A binder for this site had to solve two chemical problems at once. The target, a DUF3447 domain-containing protein from Trichomonas vaginalis, presented a largely helical surface on which aromatic and aliphatic side chains lay among acidic and basic ones. Covering the nonpolar groups can pay by releasing water, but covering a charge is costly unless a partner replaces the water it loses. The binder was a nanobody of 113 residues, numbered sequentially like the target rather than by an antibody scheme. No binding measurements entered this account; every structure and effect was a prediction.

Target sequence: MSECLKIQEPDYDCMEYAIISHNIDFVTFLMNVYNIEIDLFYCGWFNNLESFLVYFDQTNDINKCFVDSAMFDTPSLLEYFLSHGANINEKDNNGRTALHIAVKIII

Starting nanobody: EVQLVESGGGVVQPGGSLRLSCVASRIDVRRNPMAWYRQTPGNQRDWLATIIGRDITNYADSVKGRFTVSRDNAKNTVYLQMNSLRPEDTALYYCRDERNDYWGQGTLVTVSS

Modelled complex:
Amino acid sequence: MSECLKIQEPDYDCMEYAIISHNIDFVTFLMNVYNIEIDLFYCGWFNNLESFLVYFDQTNDINKCFVDSAMFDTPSLLEYFLSHGANINEKDNNGRTALHIAVKIII
Amino acid sequence: EVQLVESGGGVVQPGGSLRLSCVASRIDVRRNPMAWYRQTPGNQRDWLATIIGRDITNYADSVKGRFTVSRDNAKNTVYLQMNSLRPEDTALYYCRDERNDYWGQGTLVTVSS
């Protein structure tokens, strides 16, 4: 937290470090005070489900969260989003579905 | 549209050094986890090193202490400094954008006496 605020306004680097360190208070501070979006890819990469769920709670973006949750290798999470209306064929910005992302993690 | 172009490969003697470069276009290497992999014929690509954010780096045990990943944000380029090279380091070396799942075409490193 302190190093990110010493030089200038917080930026994406600050949010990335907050997610990497699992500092949920700093994640929510950056999001709520500075409107810095939570990076769901970093949430999955660093297994930060708590920050991922903060994003979902704020945005209610069922389809984006369905696709990006595939990074967590947690089938019950995918089932949760499907049961709440997610489109199984939803694609991310690179044209990948949840299945494609889940296979990438195994390899 | 993302393109990753590796260069700097070549032939070097055991114990030598090489620096590989990966020039990226249409992505910002600062904002993406970038990694180096290598591949020998008939084998899977092996992860070697990843650089994330400003200066967070991780290395495979096989190269830790010998290889260093770095980047130059102004040139949108990721580097792999390879020291104390061994014949088993002979491989095709790939740069990968871990966020978008793009690969370069690779640069060949041959370590032989």

In the starting model, the binder's CDR1 formed salt bridges from Arg30 to target Asp13 and from Arg31 to target Glu16, while its Pro33 rested against target Phe41 and Tyr42. In CDR2, Ile52 met target Tyr42 and Phe46, and Ile56 met target Tyr17 and Ile20. CDR3 reached across to target Asp39, Trp45, Asn94 and Lys104. A script chose the edits, all in the binder, and each candidate was compared with the incumbent, the best design so far.

The first candidate, p.Asp55Phe/p.Arg96Trp, ranked far lower than the start. Binder Asp55 in CDR2 had only grazed target Tyr17, and binder Arg96 in CDR3 had sat near the like charge of target Lys104. Aromatic rings might have added stacking and removed repulsion, but the complex could not be modelled reliably, so neither edit could be singled out.

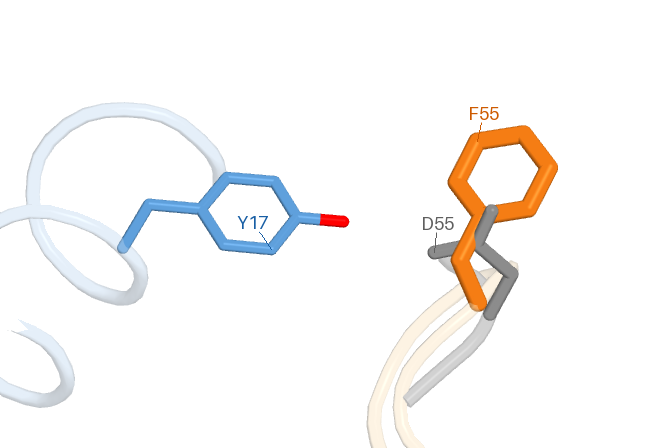
The p.Asp55Phe edit is laid onto the earlier design's pose near target Tyr17, with the old side chain gray, the new one orange and target residues blue, as in all close-ups. In every panel, a dashed line is a polar contact in that particular model; some don't hold up in repeat predictions, and the text doesn't count them.

With p.Glu98Asp, predicted affinity was lower. Binder Glu98 in CDR3 had lain against target Trp45 and made a backbone hydrogen bond to target Lys104. Aspartate keeps the charge but is one methylene shorter, so reach may have mattered, although the candidate's placement was too uncertain to confirm this.

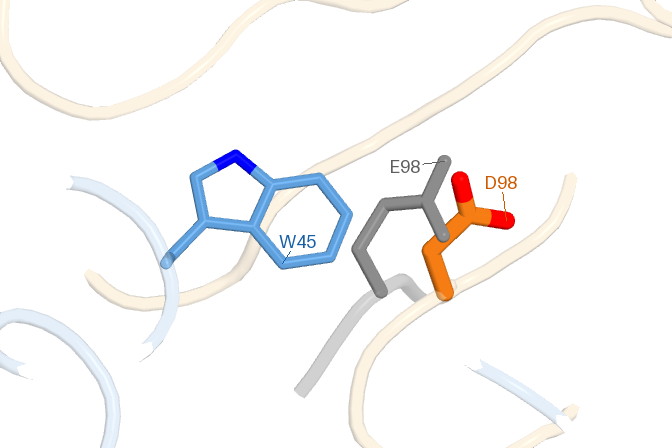
The p.Glu98Asp edit is shown with target Trp45.

Computed binding went down sharply for p.Pro33Gln/p.Arg96Lys. Glutamine replaced the compact, rigid ring that had met target Phe41 and Tyr42 with a flexible polar chain, while lysine kept a positive charge at the position near target Lys104. No dependable binding geometry emerged to separate the two effects.

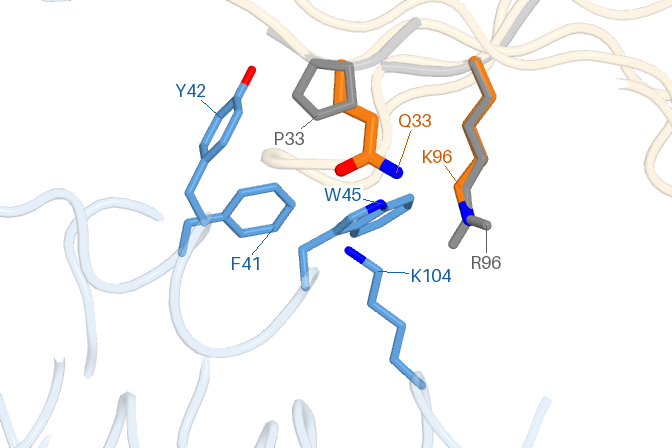
The p.Pro33Gln/p.Arg96Lys edits are laid onto the earlier design's pose beside target Phe41, Tyr42, Trp45 and Lys104.

The pair p.Pro33Lys/p.Glu98Asp also ranked far lower, again without a trustworthy model. Both edits altered residues that had faced the target's aromatic cluster of Phe41, Tyr42 and Trp45. The decline exceeded that for p.Glu98Asp alone, suggesting that exchanging proline for lysine carried its own cost.

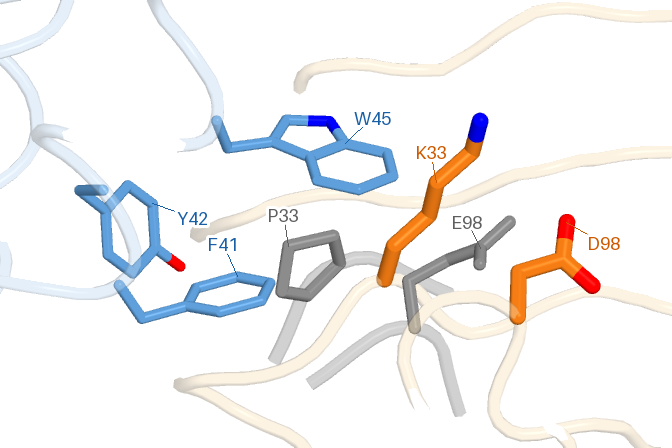
The p.Pro33Lys/p.Glu98Asp edits appear with target Phe41, Tyr42 and Trp45.

The single edit p.Asp101Trp was predicted to strengthen binding, and this candidate became the incumbent. Binder Asp101 in CDR3 had contacted only target Lys104, whereas the tryptophan spread over target Arg96, His100, Ile101, Lys104, Ile105 and Ile107. A broad indole can cover both isoleucines and the hydrocarbon stems of basic residues, which probably explained the gain. Binder Ile56 also traded target Tyr17 for Phe46, and binder Glu98 lost its backbone hydrogen bond.

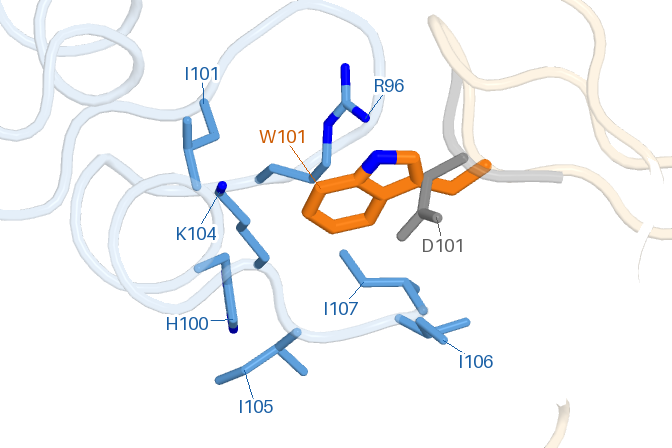
The p.Asp101Trp edit is drawn among target Arg96, His100, Ile101, Lys104, Ile105, Ile106 and Ile107.

On this background, the modelled interface deteriorated with p.Gly53Met. Binder Gly53 in CDR2 had scarcely reached target Tyr42, and methionine added contacts with target Glu16 and Ile20. However, binder Ile52 lost target Tyr42, and binder Ile56 lost target Ile20 and Phe46. In this setting, the new side chain seemed to gain surface at its neighbours' expense.

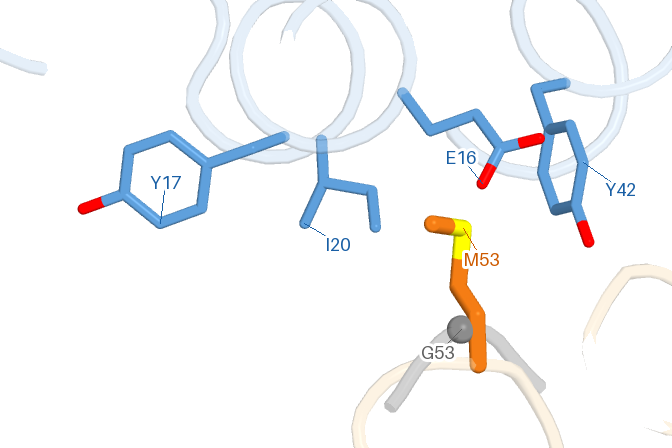
The p.Gly53Met edit is shown near target Glu16, Tyr17, Ile20 and Tyr42.

For p.Arg30Ser/p.Trp101Gly, predicted affinity was much lower. The binder's Ser30 merely brushed target Glu16 in place of the salt bridge to Asp13, and its Gly101 made no lasting contact where the indole had been. An ion pair and a broad nonpolar contact had vanished together, so their shares of the loss were unknown.

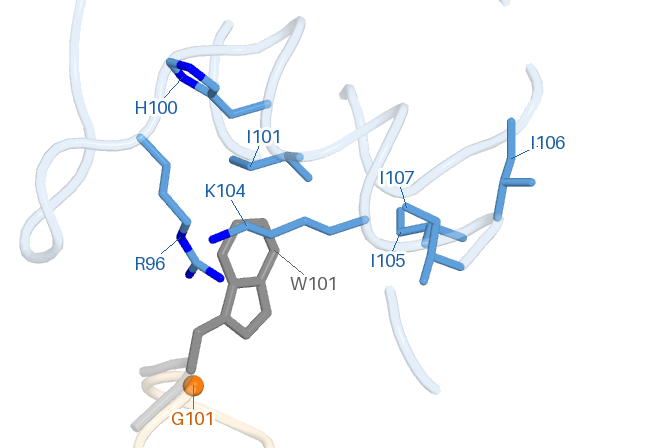
The p.Trp101Gly edit is shown with target Arg96, His100, Ile101, Lys104, Ile105, Ile106 and Ile107.

Next came p.Gly53Ala/p.Ile56Thr, which was predicted to weaken binding. Alanine made only glancing contact with target Ile20 and Tyr42, and the smaller, more polar threonine gave up the isoleucine's hold on target Ile20 and Phe46. Binder Ile52 and Asn100 also lost packing against target Tyr42 and Asn94, respectively. Reduced nonpolar coverage was a plausible cause.

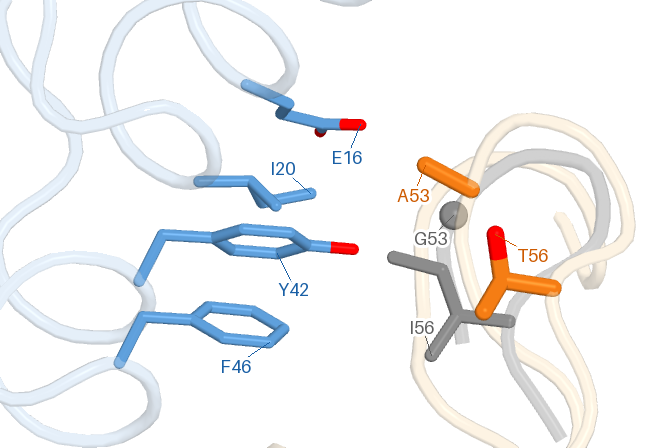
The p.Gly53Ala/p.Ile56Thr edits are drawn with target Glu16, Ile20, Tyr42 and Phe46.

The candidate p.Gly53Leu/p.Glu98Lys ranked lower than the incumbent. Leucine reached target Glu16, Ile20 and Tyr42, but binder Ile56 lost target Ile20 and Phe46, as it had with methionine. Binder Lys98 reversed the charge and left target Trp45, only skimming Phe41. Either change could have been responsible.

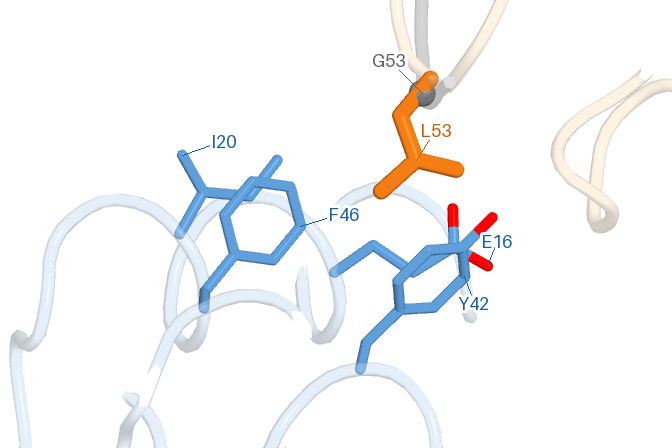
The p.Gly53Leu edit appears beside target Glu16, Ile20, Tyr42 and Phe46.

Computed binding went down with p.Arg31Leu/p.Thr50Gln. Binder Arg31 had combined packing against target Tyr12 with a salt bridge to target Glu16; leucine, shorter and uncharged, kept only faint contacts. Binder position 50 in CDR2 stayed at the fringe of target Trp45 with either residue. The contacts pointed toward the missing arginine, though it was not tested alone.

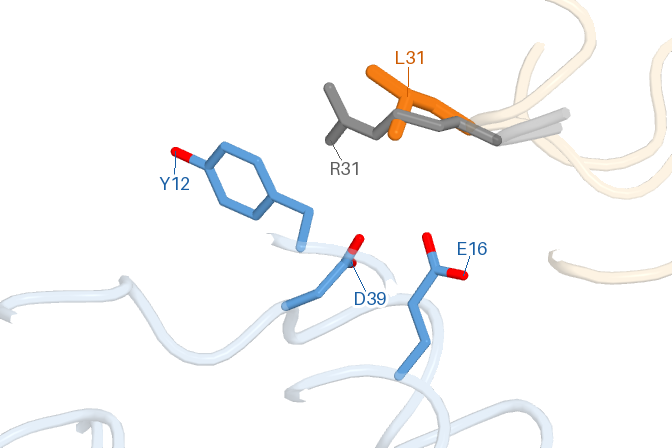
The p.Arg31Leu edit is shown with target Tyr12, Glu16 and Asp39.

A large fall in predicted affinity followed p.Arg30Glu/p.Arg99Asn. The first edit put a negative charge at the position that had paired with target Asp13. The second removed a CDR3 arginine that had bridged to target Asp39, leaned against target Phe41 and made a backbone hydrogen bond to target Arg96. Poorer charge complementarity was a reasonable inference, but no reliable pose was available to check it.

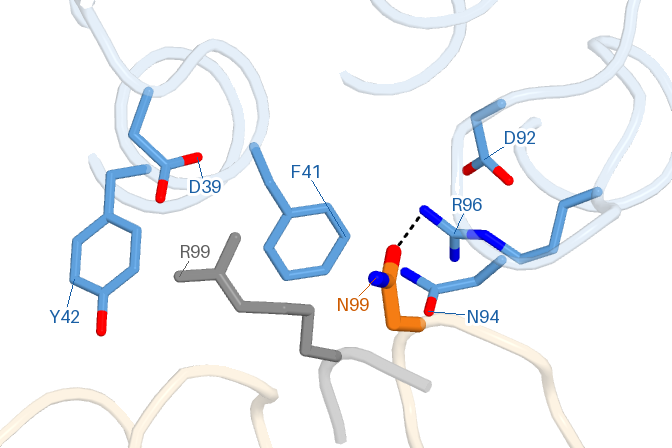
The p.Arg99Asn edit is drawn with target Asp39, Phe41, Tyr42, Asp92, Asn94 and Arg96.

With p.Arg54Gln/p.Arg96Lys, the modelled interface improved, and both edits passed into a new incumbent. Binder Arg54 in CDR2 had hydrogen-bonded to and lain against target Tyr17, whereas glutamine touched target Asp13, Glu16 and Tyr17 only lightly. Binder Arg96 had by then only grazed target Ile106, and its lysine replacement sat near the like charge of target Lys104. These local changes did not explain the gain. Binder Arg31 did acquire a salt bridge to target Asp13, perhaps because a competing arginine had gone.

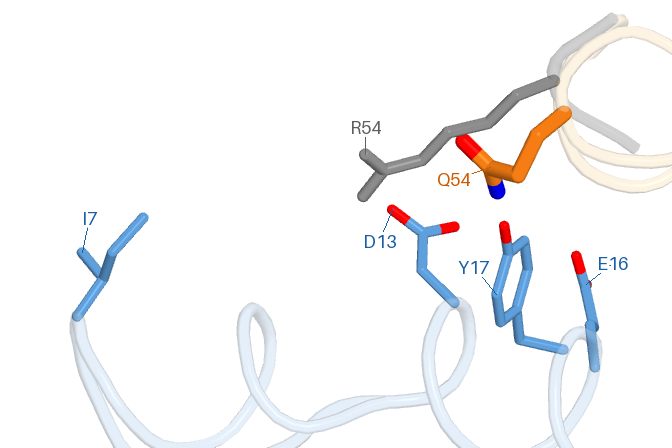
The p.Arg54Gln edit is shown near target Ile7, Asp13, Glu16 and Tyr17.

The combination p.Arg30His/p.Pro33Lys was predicted to weaken binding. Histidine, usually neutral, offered target Asp13 a hydrogen bond and packing instead of a salt bridge, and binder Arg31 lost its bridge to the same residue. Binder Lys33 kept the proline's contacts with target Phe41 and Trp45, but binder Glu98 slipped off Trp45. Weaker charge pairing and disturbed packing could both have contributed.

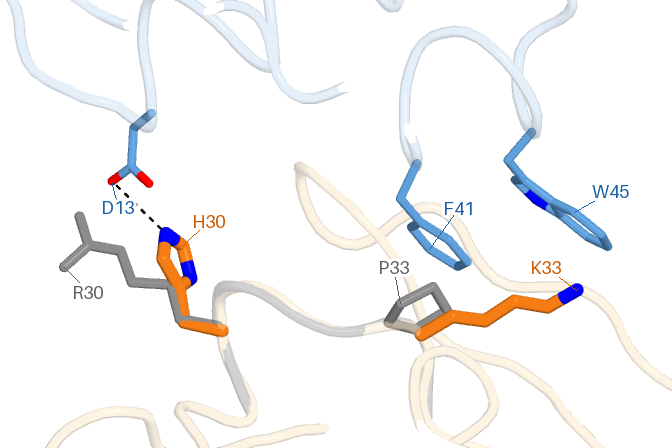
The p.Arg30His/p.Pro33Lys edits appear with target Asp13, Phe41 and Trp45.

Predicted affinity was lower for p.Ile52Tyr. Binder Ile52 had nestled against target Tyr42, Trp45 and Phe46, and tyrosine retained only Phe46. Binder Pro33 shifted from target Trp45 to Tyr42, while binder Ile56 lost target Phe46. A compact branched chain apparently fitted among these rings better than another ring did.

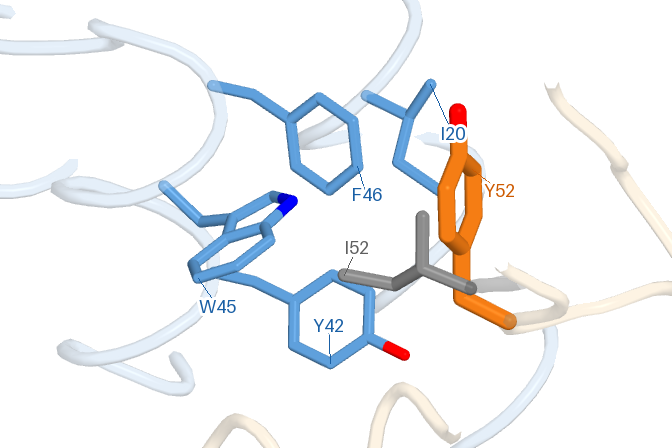
The p.Ile52Tyr edit is drawn with target Ile20, Tyr42, Trp45 and Phe46.

For p.Asp28Asn/p.Gly53Met, computed binding went up, and the candidate took over as incumbent. Binder position 28 in CDR1 made no persistent contact before or after. Binder Gly53 had made a backbone hydrogen bond to target Tyr42, whereas methionine now lay along target Asp13, Glu16, Tyr17 and Tyr42. Binder Arg31 exchanged its bridge to target Asp13 for one to Asp39 and gained a backbone hydrogen bond to Tyr42, and binder Asp55 hydrogen-bonded to target Tyr17. Binder Ile56 lost target Phe46 but, unlike in the earlier methionine candidate, kept Ile20. The intervening edits or Asn28 may have let methionine settle differently.

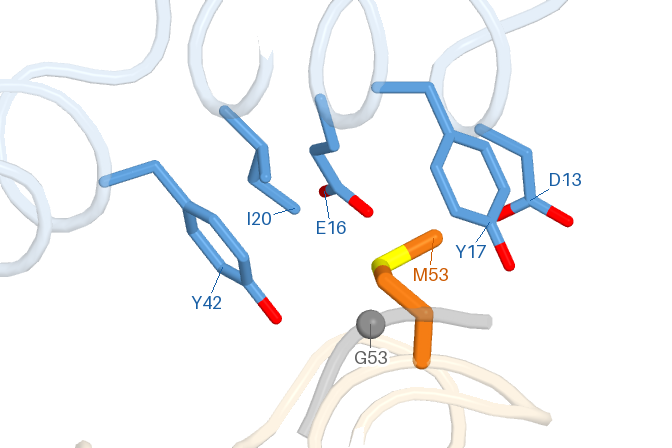
The p.Gly53Met edit is shown among target Asp13, Glu16, Tyr17, Ile20 and Tyr42.

The reversion p.Met53Gly ranked lower. Glycine made only slight contact with target Glu16, Ile20 and Tyr42, and binder Asp55 lost its hydrogen bond to target Tyr17, although binder Ile56 regained target Phe46. Because Asn28 remained, this comparison isolated methionine as helpful here, even though it had hurt on an earlier background.

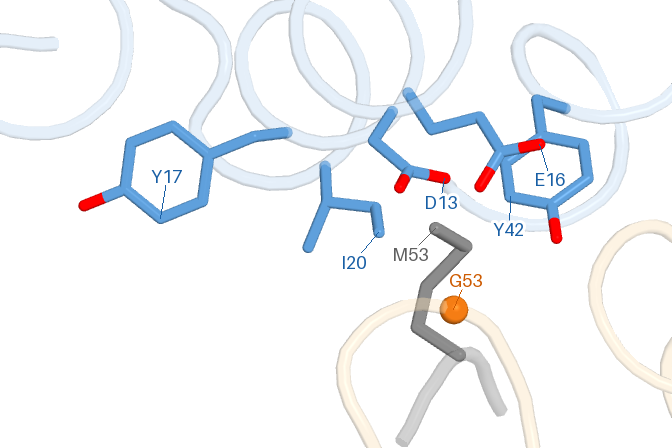
The p.Met53Gly edit is shown with target Asp13, Glu16, Tyr17, Ile20 and Tyr42.

The best design overall was therefore the incumbent carrying p.Asp28Asn/p.Gly53Met/p.Arg54Gln/p.Arg96Lys/p.Asp101Trp. It ranked far higher than the start, and its interface was predicted with confidence.

Final nanobody: EVQLVESGGGVVQPGGSLRLSCVASRINVRRNPMAWYRQTPGNQRDWLATIIMQDITNYADSVKGRFTVSRDNAKNTVYLQMNSLRPEDTALYYCKDERNWYWGQGTLVTVSS

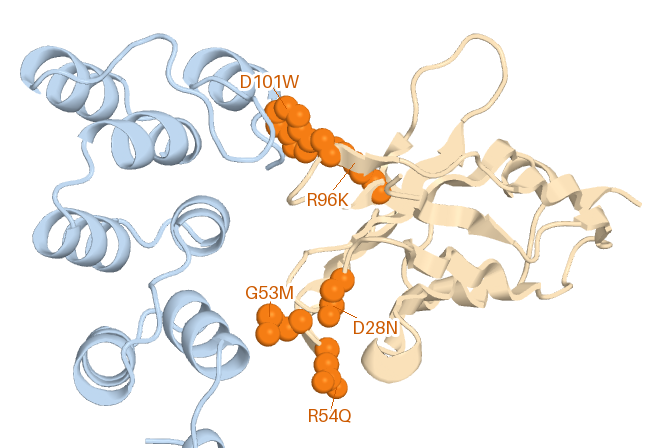
The whole final complex is shown with the target pale blue, the binder pale orange and the side chains that differ from the start as orange spheres.

Taken together, the predictions favored a binder that paired the target's acids with long basic side chains and covered its nonpolar surface with well-fitting shapes. Arginines at binder positions 30, 31 and 99 served target Asp13, Glu16 and Asp39, and every candidate that replaced one ranked lower, though always alongside another edit. The target's aromatic cluster of Phe41, Tyr42, Trp45 and Phe46 suited compact Pro33 and Ile52, with Glu98 reaching Trp45, while binder Ile56 covered target Ile20. Tryptophan at binder position 101, against target Arg96 and Lys104, was favored on its own. Methionine at binder position 53 was favored only in the company of Asn28, Gln54 and Lys96, whose individual contributions remained unresolved. The models argued against shortening Glu98 or putting tyrosine at position 52 and, less directly, against removing those arginines, placing polar residues at 33 or 56, or adding bulk that displaced neighbouring contacts.